The target is a DUF7660 domain-containing protein from Bacillales, possibly a single domain of it: MELYGRVENIKSREDLIKFINYFRKDLQSNGAEWKNVTLADYLEAMEAWVTDMDGYYVNNNEIPPKQPSWKIIADILIASSMYE

The starting binder is a 121-residue nanobody: QVQLVESGGALVQPGGSLRLSCAASGFTVSSAIMRWYRQAPGKEREWVAGISANSGSPSYEDSVKGRFTISRDDARNTVYLQMNSLKPEDTAVYYCAKHEGPLGIPGKKYWGQGTQVTVSS

Modelled complex:
């Protein structure tokens, strides 16, 4: 499933709702590809990502977010599935 | 060194077709998640289409589904975007991107220079 491309286009709460639906389905059908599948591992990864995430934006020539947005929430959700 | 070079952008009339090419070097396109993005004047860059590593499963943003086709030629190490039934709102600079990592997050993105597509009568 093309999750990351969909996150890139999120602008509204409605977009986030659609993304979360796809994200849940990806866990069910593609969960073997996720690095963090237990709630404990996922939340640990989420904490680590939110701590370190400025580096991701800078490395991609983007301004690190200073305020939350619907897209930034989705970034956090999808990164938590893979961040180590 | 990862390099992506887009080509094929042109001025076309509404209803026309174009095929964009993304010639890749420094990696094998079949081993990566490859995506097309576009950026219209005054707008943020948006994802248009993607093709998965290995199996090559395509995916599309809703507004282009049924009109655009992403494909991959492993022998030429090239990704294509076939654009049919073009509309003025498809006017944009089109970028090819390679995403590092199996899902493309939280990895680095590599971009090409872009190719201009203009749809106007």
């Amino acid at each position: 499933m093309e999750l990351y491309g969909r996150v890139e286009n999120i602008k509204s709460r409605e977009d986030l709702i659609k993304f979360i639906n796809y994200f849940r389905k990806d866990l069910q059908s593609n969960g073997a590809e996720w690095k963090n599948v237990t709630l404990a591992d996922y939340l640990e990864a989420m904490e680590a990502w939110v701590t370190d995430m400025d580096g991701y934006y800078v490395n991609n020539n983007e301004i690190p977010p200073k305020q939350p947005s619907w897209k930034i929430i989705a970034d956090i959700l999808i990164a938590s599935s893979m961040y180590e | 060194q990862v390099q992506l070079v887009e080509s094929g952008g042109a001025l076309v009339q509404p209803g026309g077709s174009l095929r964009l090419s993304c010639a890749a070097s420094g990696f094998t396109v079949s081993s990566a998640i490859m995506r097309w993005y576009r950026q219209a004047p005054g707008k943020e860059r948006e994802w248009v289409a993607g093709i998965s590593a290995n199996s090559g499963s395509p995916s599309y943003e809703d507004s282009v589904k049924g009109r655009f086709t992403i494909s991959r030629d492993d022998a030429r190490n090239t990704v294509y975007l076939q654009m049919n039934s073009l509309k003025p709102e498809d006017t944009a600079v089109y970028y090819c991107a390679k995403h590092e990592g199996p899902l493309g997050i939280p990895g680095k993105k590599y971009w090409g220079q872009g190719t201009q597509v203009t749809v106007s009568s």

The site is mostly helical. It includes the target's N-terminal stretch from Met1 to Lys11, a hydrophobic patch of Trp49, Ile78, Ala79, Met82 and Tyr83, and a polar group of Tyr56, Asn59, Asn60 and Glu62. Initially, the nanobody's CDR1, CDR2 and framework meet the N-terminal stretch, while CDR3 reaches all three regions.

All structures and binding outcomes here are computed rather than measured. Numbering runs sequentially along each chain, without an antibody scheme. Each candidate is made from, and compared with, the best design so far, called the template.

## Candidate 1: position 109

Against the template, p.Lys109Ser loses heavily on predicted affinity. This CDR3 lysine forms salt bridges with target Glu8 and Glu62, and both packs against and hydrogen-bonds to Tyr4 and Asn60. The serine variant cannot be placed reliably, but a short, neutral side chain would be expected to forfeit both salt bridges.

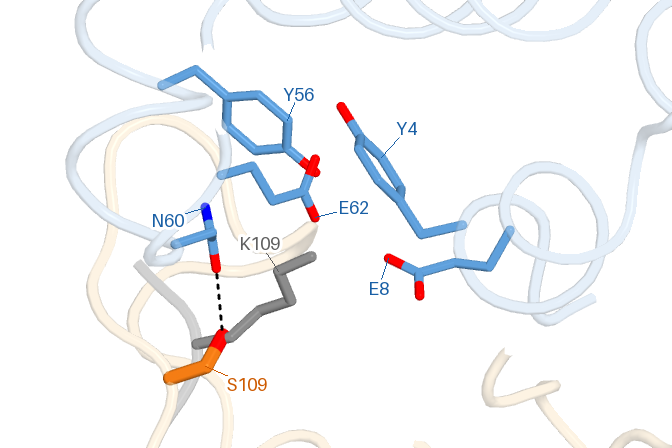
The p.Lys109Ser swap, with the old side chain in gray, the new in orange, and target Tyr4, Glu8, Tyr56, Asn60 and Glu62 in blue. Each close-up shows one of several predicted models, with close polar atoms joined by dashes; the discussion ignores those that don't recur across predictions.

## Candidate 2: positions 102 and 109

The pair p.Pro102Phe/p.Lys109Asn is predicted to be affinity-reducing. In the template, CDR3 Pro102 only grazes target Met82, whereas Lys109 pairs with the target's glutamates. Loss of the positive charge is a plausible cause, although the variant's pose is uncertain and the swaps cannot be separated.

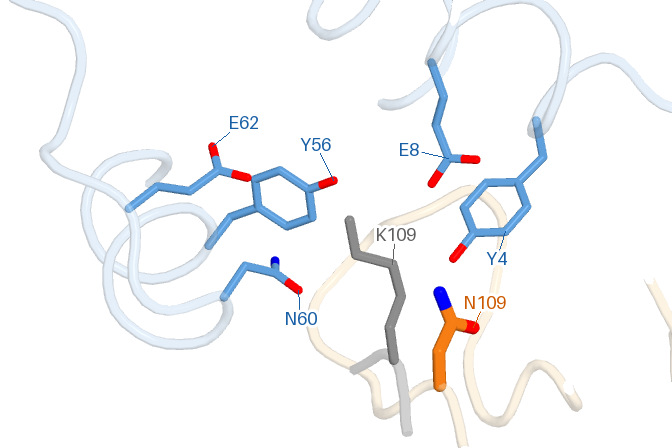
The p.Lys109Asn swap beside target Tyr4, Glu8, Tyr56, Asn60 and Glu62.

## Candidate 3: position 103

Modelled binding after p.Leu103Gly is weaker. The CDR3 leucine rests against target Met82, and no dependable arrangement emerges without it. Glycine offers no side chain for that hydrophobic contact and may also loosen the loop.

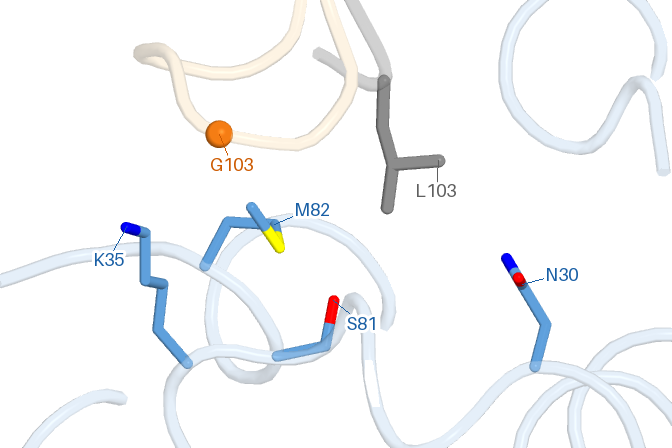
The p.Leu103Gly variant laid onto the template's pose, with target Asn30, Lys35, Ser81 and Met82.

## Candidate 4: positions 59 and 103

The p.Ser59Gly/p.Leu103Tyr variant wins on predicted affinity and becomes the template. In CDR2, glycine gives up most of the serine's contact with target Glu2. In CDR3, tyrosine leaves target Met82 to lie against Leu3 and hydrogen-bond to the backbone of Met1, Leu3 and Tyr4. Nearby, binder Ile105 trades target Tyr4 for Tyr83, and binder Pro106 picks up Tyr4. The tyrosine hydroxyl may help secure the target's N-terminus, but neither swap is tested alone.

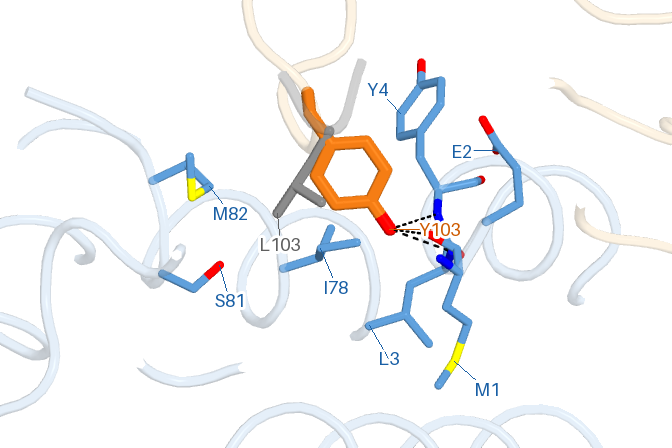
The p.Leu103Tyr swap with target Met1 to Tyr4, Ile78, Ser81 and Met82.

## Candidate 5: positions 59 and 103

Computation marks p.Gly59Lys/p.Tyr103Ile as strongly affinity-reducing. Isoleucine cannot reproduce the tyrosine's hydrogen bonds to the target backbone, and lysine adds bulk and charge where glycine only brushes target Glu2. With no trustworthy pose for the variant, either change could be responsible.

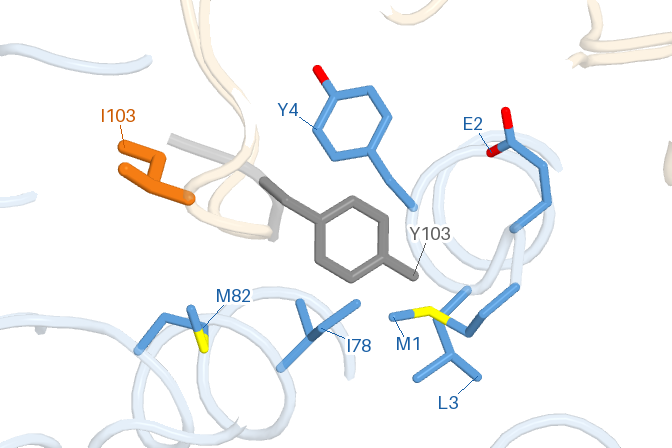
The p.Tyr103Ile swap with target Met1 to Tyr4, Ile78 and Met82.

## Candidate 6: positions 106 and 109

Binding after p.Pro106Gly/p.Lys109Leu is expected to be weaker. The CDR3 proline packs against target Tyr4 and Trp49, while glycine scarcely reaches Trp49 and Tyr56. Leu109 keeps the backbone hydrogen bond to target Asn60 but loses the salt bridge to Glu8. Binder Tyr103 also releases target Met1 and Leu3 and meets Met82. Lost packing and lost charge may both contribute.

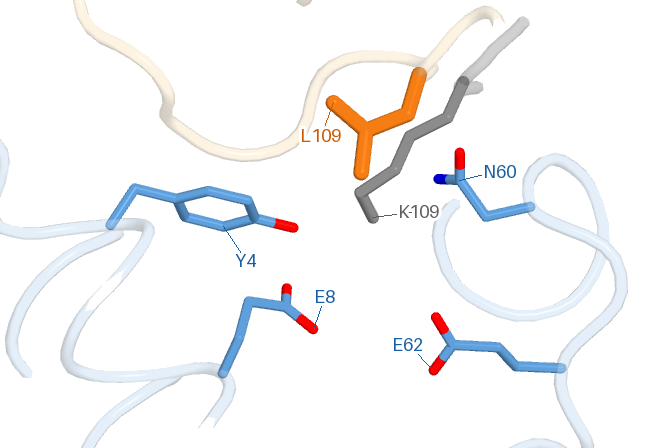
The p.Lys109Leu swap beside target Tyr4, Glu8, Asn60 and Glu62.

## Candidate 7: position 106

Against the template, p.Pro106Ile wins on computed affinity and is carried forward. Where proline contacts target Tyr4 and Trp49, isoleucine contacts Trp49, Ala79, Met82 and Tyr83. Binder Pro102 and Tyr103 also settle against Met82. Fuller coverage of the hydrophobic patch probably outweighs the losses elsewhere, which include the hydrogen bond from framework Tyr37 to target Glu8.

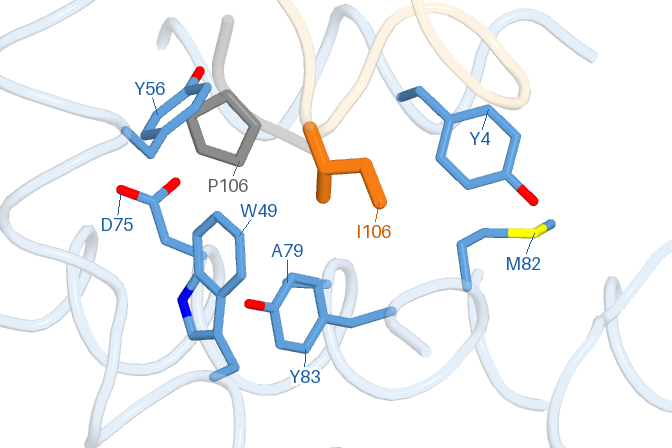
The p.Pro106Ile swap among target residues including Tyr4, Trp49, Ala79, Met82 and Tyr83.

## Candidate 8: position 105

The swap p.Ile105Arg is predicted to be sharply affinity-reducing. In the template, this CDR3 isoleucine sits against target Tyr4, Ile78 and Met82. The variant has no well-defined placement, but a long, charged side chain is likely a poor match for such nonpolar surroundings.

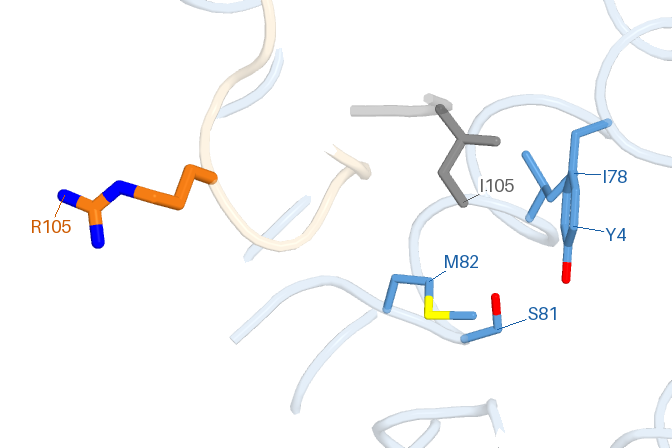
The p.Ile105Arg variant laid onto the template's pose, with target Tyr4, Ile78, Ser81 and Met82.

## Candidate 9: position 109

Modelled binding after p.Lys109Asp is much weaker. The template's lysine forms salt bridges with target Glu8 and Glu62 and hydrogen bonds with Tyr56 and Asn60. Aspartate would bring a negative charge toward those glutamates, so repulsion is a reasonable inference, although the resulting complex is too uncertain to show it.

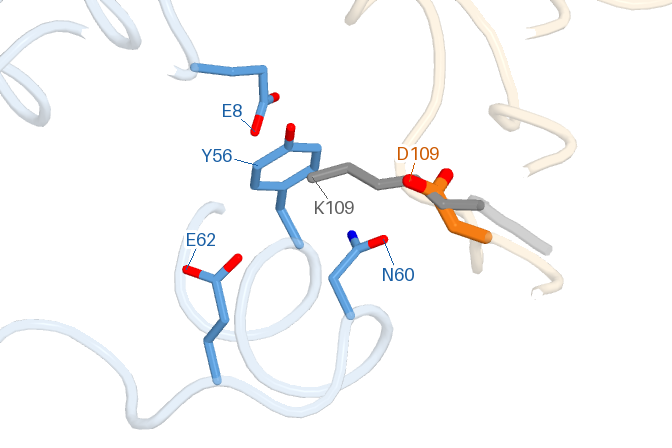
The p.Lys109Asp swap beside target Glu8, Tyr56, Asn60 and Glu62.

## Candidate 10: position 107

The p.Gly107Asn variant loses to the template by a wide margin on predicted affinity. The CDR3 asparagine retains glycine's backbone hydrogen bond to target Asn60, adds another to Asn59 and leans on Tyr56. However, the pose shifts: binder Tyr103 loses its packing against target Glu33 and Met82, and binder Ile105 leaves Tyr4. The local gains seem to come at the expense of the loop's overall fit.

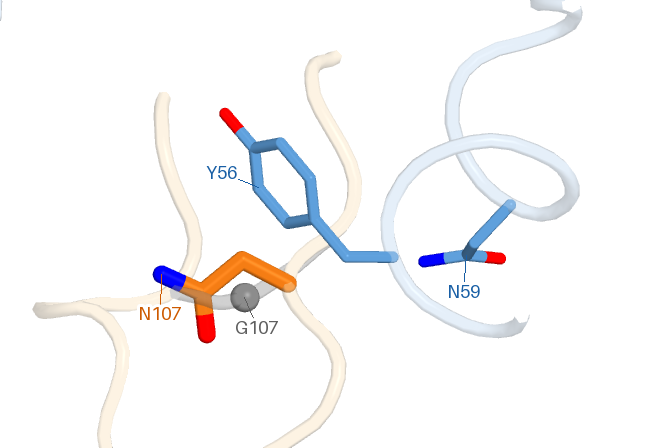
The p.Gly107Asn swap with target Tyr56 and Asn59.

## Candidate 11: position 108

The prediction for p.Lys108Ile is a reduction in affinity. This CDR3 lysine hydrogen-bonds to the backbone of target Asn59, a residue that isoleucine merely rests against. Neighbouring Lys109 also loses its hydrogen bond to target Tyr56, suggesting that this polar region is better served by a side chain that can donate a hydrogen bond.

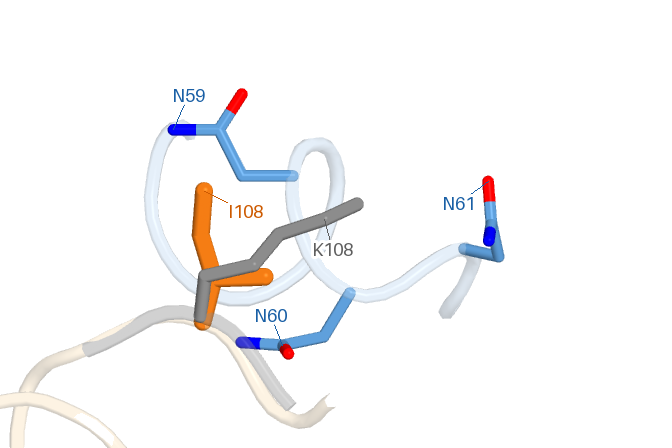
The p.Lys108Ile swap with target Asn59, Asn60 and Asn61.

## Candidate 12: positions 105 and 107

Computed binding after p.Ile105Trp/p.Gly107Tyr is far weaker. Tryptophan keeps target Tyr4 but exchanges Ile78 and Met82 for Trp49 and Ala79, while Tyr107 preserves the backbone hydrogen bond to target Asn60. Between them, binder Ile106 loses target Ala79 and Tyr83. The large rings may crowd it away from the patch, though their separate effects are unknown.

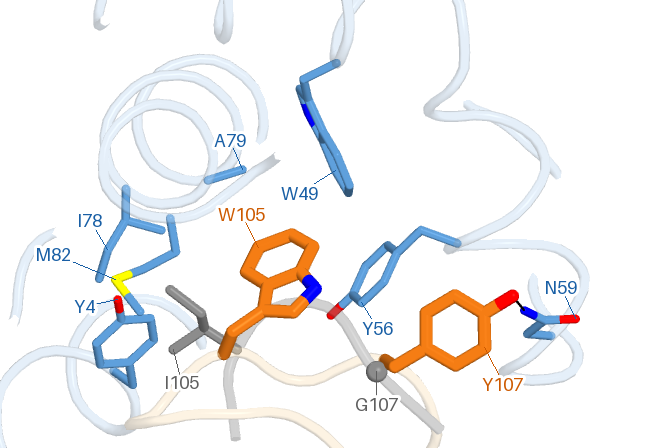
The p.Ile105Trp/p.Gly107Tyr swaps with target Tyr4, Trp49, Tyr56, Asn59, Ile78, Ala79 and Met82.

## Candidate 13: positions 103 and 106

Against the template, p.Tyr103Leu/p.Ile106Met wins on predicted affinity, and both swaps are kept. By this stage Tyr103 lies against target Tyr4, Glu33 and Met82; leucine retains that packing but drops a hydrogen bond to Glu33. Methionine contacts target Trp49, Ala79, Met82 and Tyr83, as isoleucine does. Contacts appear elsewhere, including framework Trp47 with target Leu3, but the nearly unchanged partners of the swapped residues do not explain the gain.

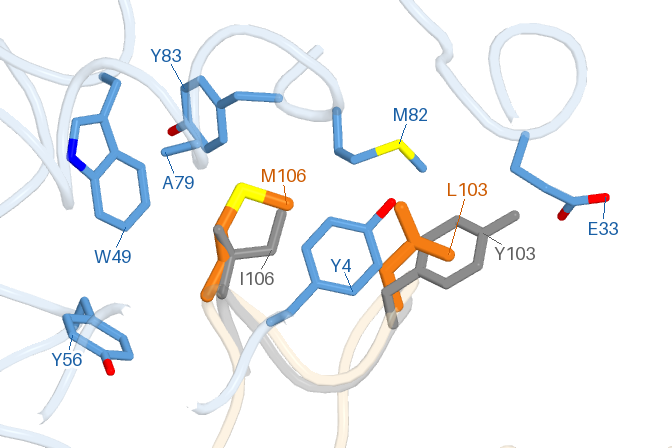
The p.Tyr103Leu/p.Ile106Met swaps among target residues including Tyr4, Glu33, Trp49, Met82 and Tyr83.

## Candidate 14: positions 57 and 59

The CDR2 pair p.Ser57Asp/p.Gly59Lys is modelled as affinity-reducing. Serine hydrogen-bonds to the backbone of target Met1, whereas aspartate finds no stable partner. Lysine packs against target Met1 and Glu2, making more contact than glycine, but binder Ile33 loses Glu2 and binder Arg35 loses Tyr4 and Gly5. Together, the swaps may disturb how CDR1 meets the target.

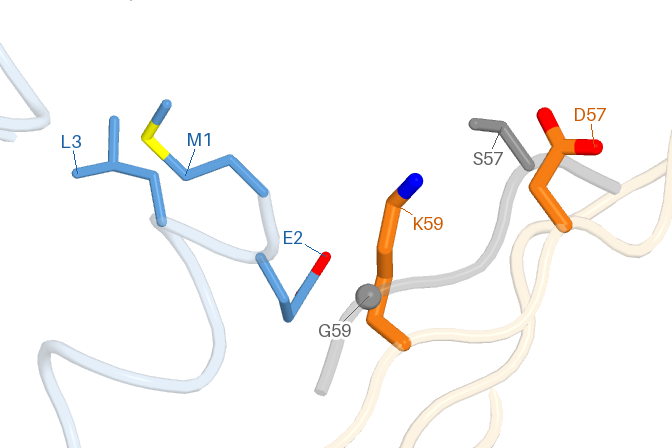
The p.Ser57Asp/p.Gly59Lys swaps with target Met1, Glu2 and Leu3.

## Candidate 15: position 35

Predicted binding after p.Arg35His is stronger, and this variant becomes the template. The CDR1 arginine forms a salt bridge with target Glu2 and lies against Tyr4 and Gly5, while histidine only skims Met1 and Gly5. In the binder framework, Tyr60 gains a backbone hydrogen bond to target Glu2, Lys65 a salt bridge with that glutamate, and Asp62 a salt bridge with target Arg6. The benefit therefore appears indirect, with the smaller residue allowing the framework to engage.

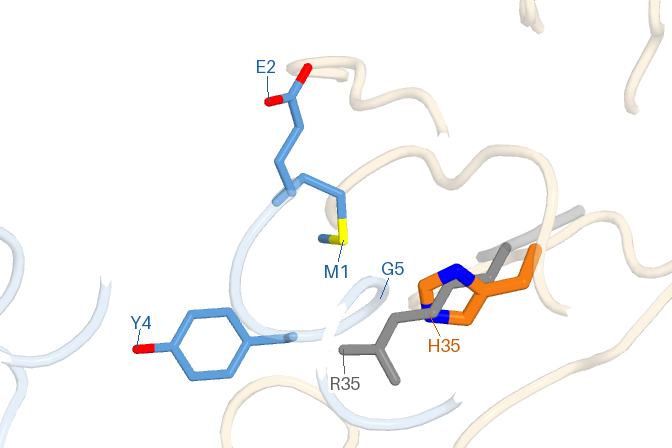
The p.Arg35His swap with target Met1, Glu2, Tyr4 and Gly5.

## Candidate 16: position 109

Against the template, p.Lys109His loses heavily on modelled affinity. Histidine preserves the hydrogen bonds to target Tyr56 and Asn60 but not the salt bridge with Glu8. New hydrogen bonds from binder Tyr37 to target Tyr4 and Glu8 apparently fail to compensate. Because histidine is mostly uncharged at neutral pH, this again points to a need for positive charge.

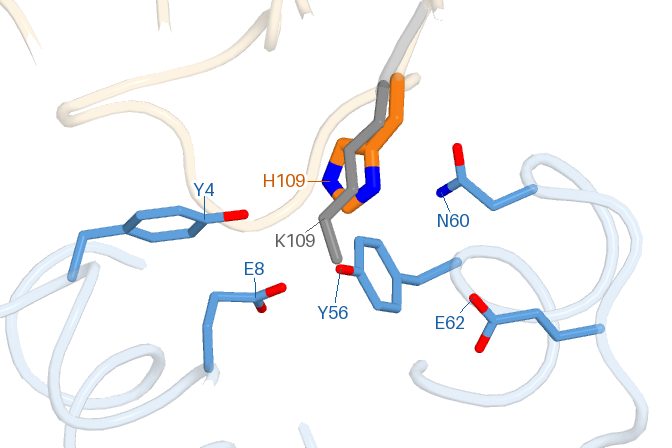
The p.Lys109His swap beside target Tyr4, Glu8, Tyr56, Asn60 and Glu62.

## The resulting design and the target's preferences

The best design overall is candidate 15: QVQLVESGGALVQPGGSLRLSCAASGFTVSSAIMHWYRQAPGKEREWVAGISANSGSPGYEDSVKGRFTISRDDARNTVYLQMNSLKPEDTAVYYCAKHEGPLGIMGKKYWGQGTQVTVSS

It carries p.Arg35His/p.Ser59Gly/p.Pro106Met, with position 103 back at its original leucine. It is predicted to bind far more strongly than the starting nanobody, and its interface is modelled with confidence.

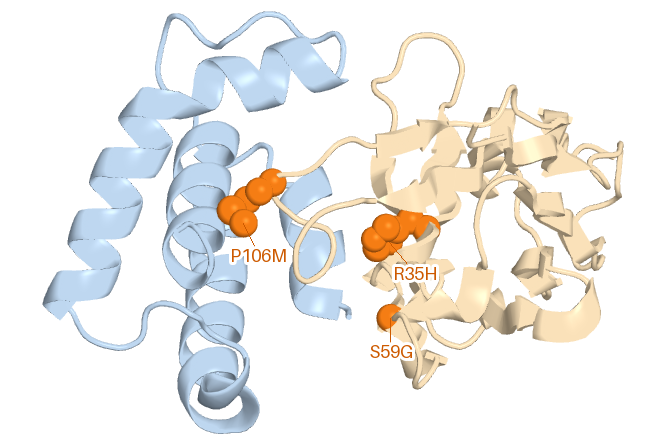
The final complex, with the target in pale blue, the binder in pale orange and side chains that differ from the start as orange spheres.

The predictions favor a CDR3 with a hydrophobic segment followed by a basic one. Binder Leu103, Ile105 and Met106 cover target Tyr4 and the patch around Trp49 and Met82. Position 103 accommodates leucine or tyrosine but fares worse as glycine, position 105 suits isoleucine far better than arginine, and position 106 suits isoleucine or methionine. Position 107 is best left as glycine, and paired aromatic rings at 105 and 107 are disfavored.

In the basic segment, lysine is preferred to isoleucine at 108, beside target Asn59. The most consistent preference is for binder Lys109, whose long, positive side chain reaches target Glu8: every candidate with a neutral or acidic residue there is predicted to bind less well.

Outside CDR3, framework Trp47, Tyr60, Asp62 and Lys65 hold the target's N-terminal stretch, and the predictions favor histidine over arginine at binder position 35. Glycine is accepted at 59, while lysine there, tested only alongside other swaps, accompanies losses. Throughout, extra contacts at a single position are a poor guide unless the rest of the interface stays well seated.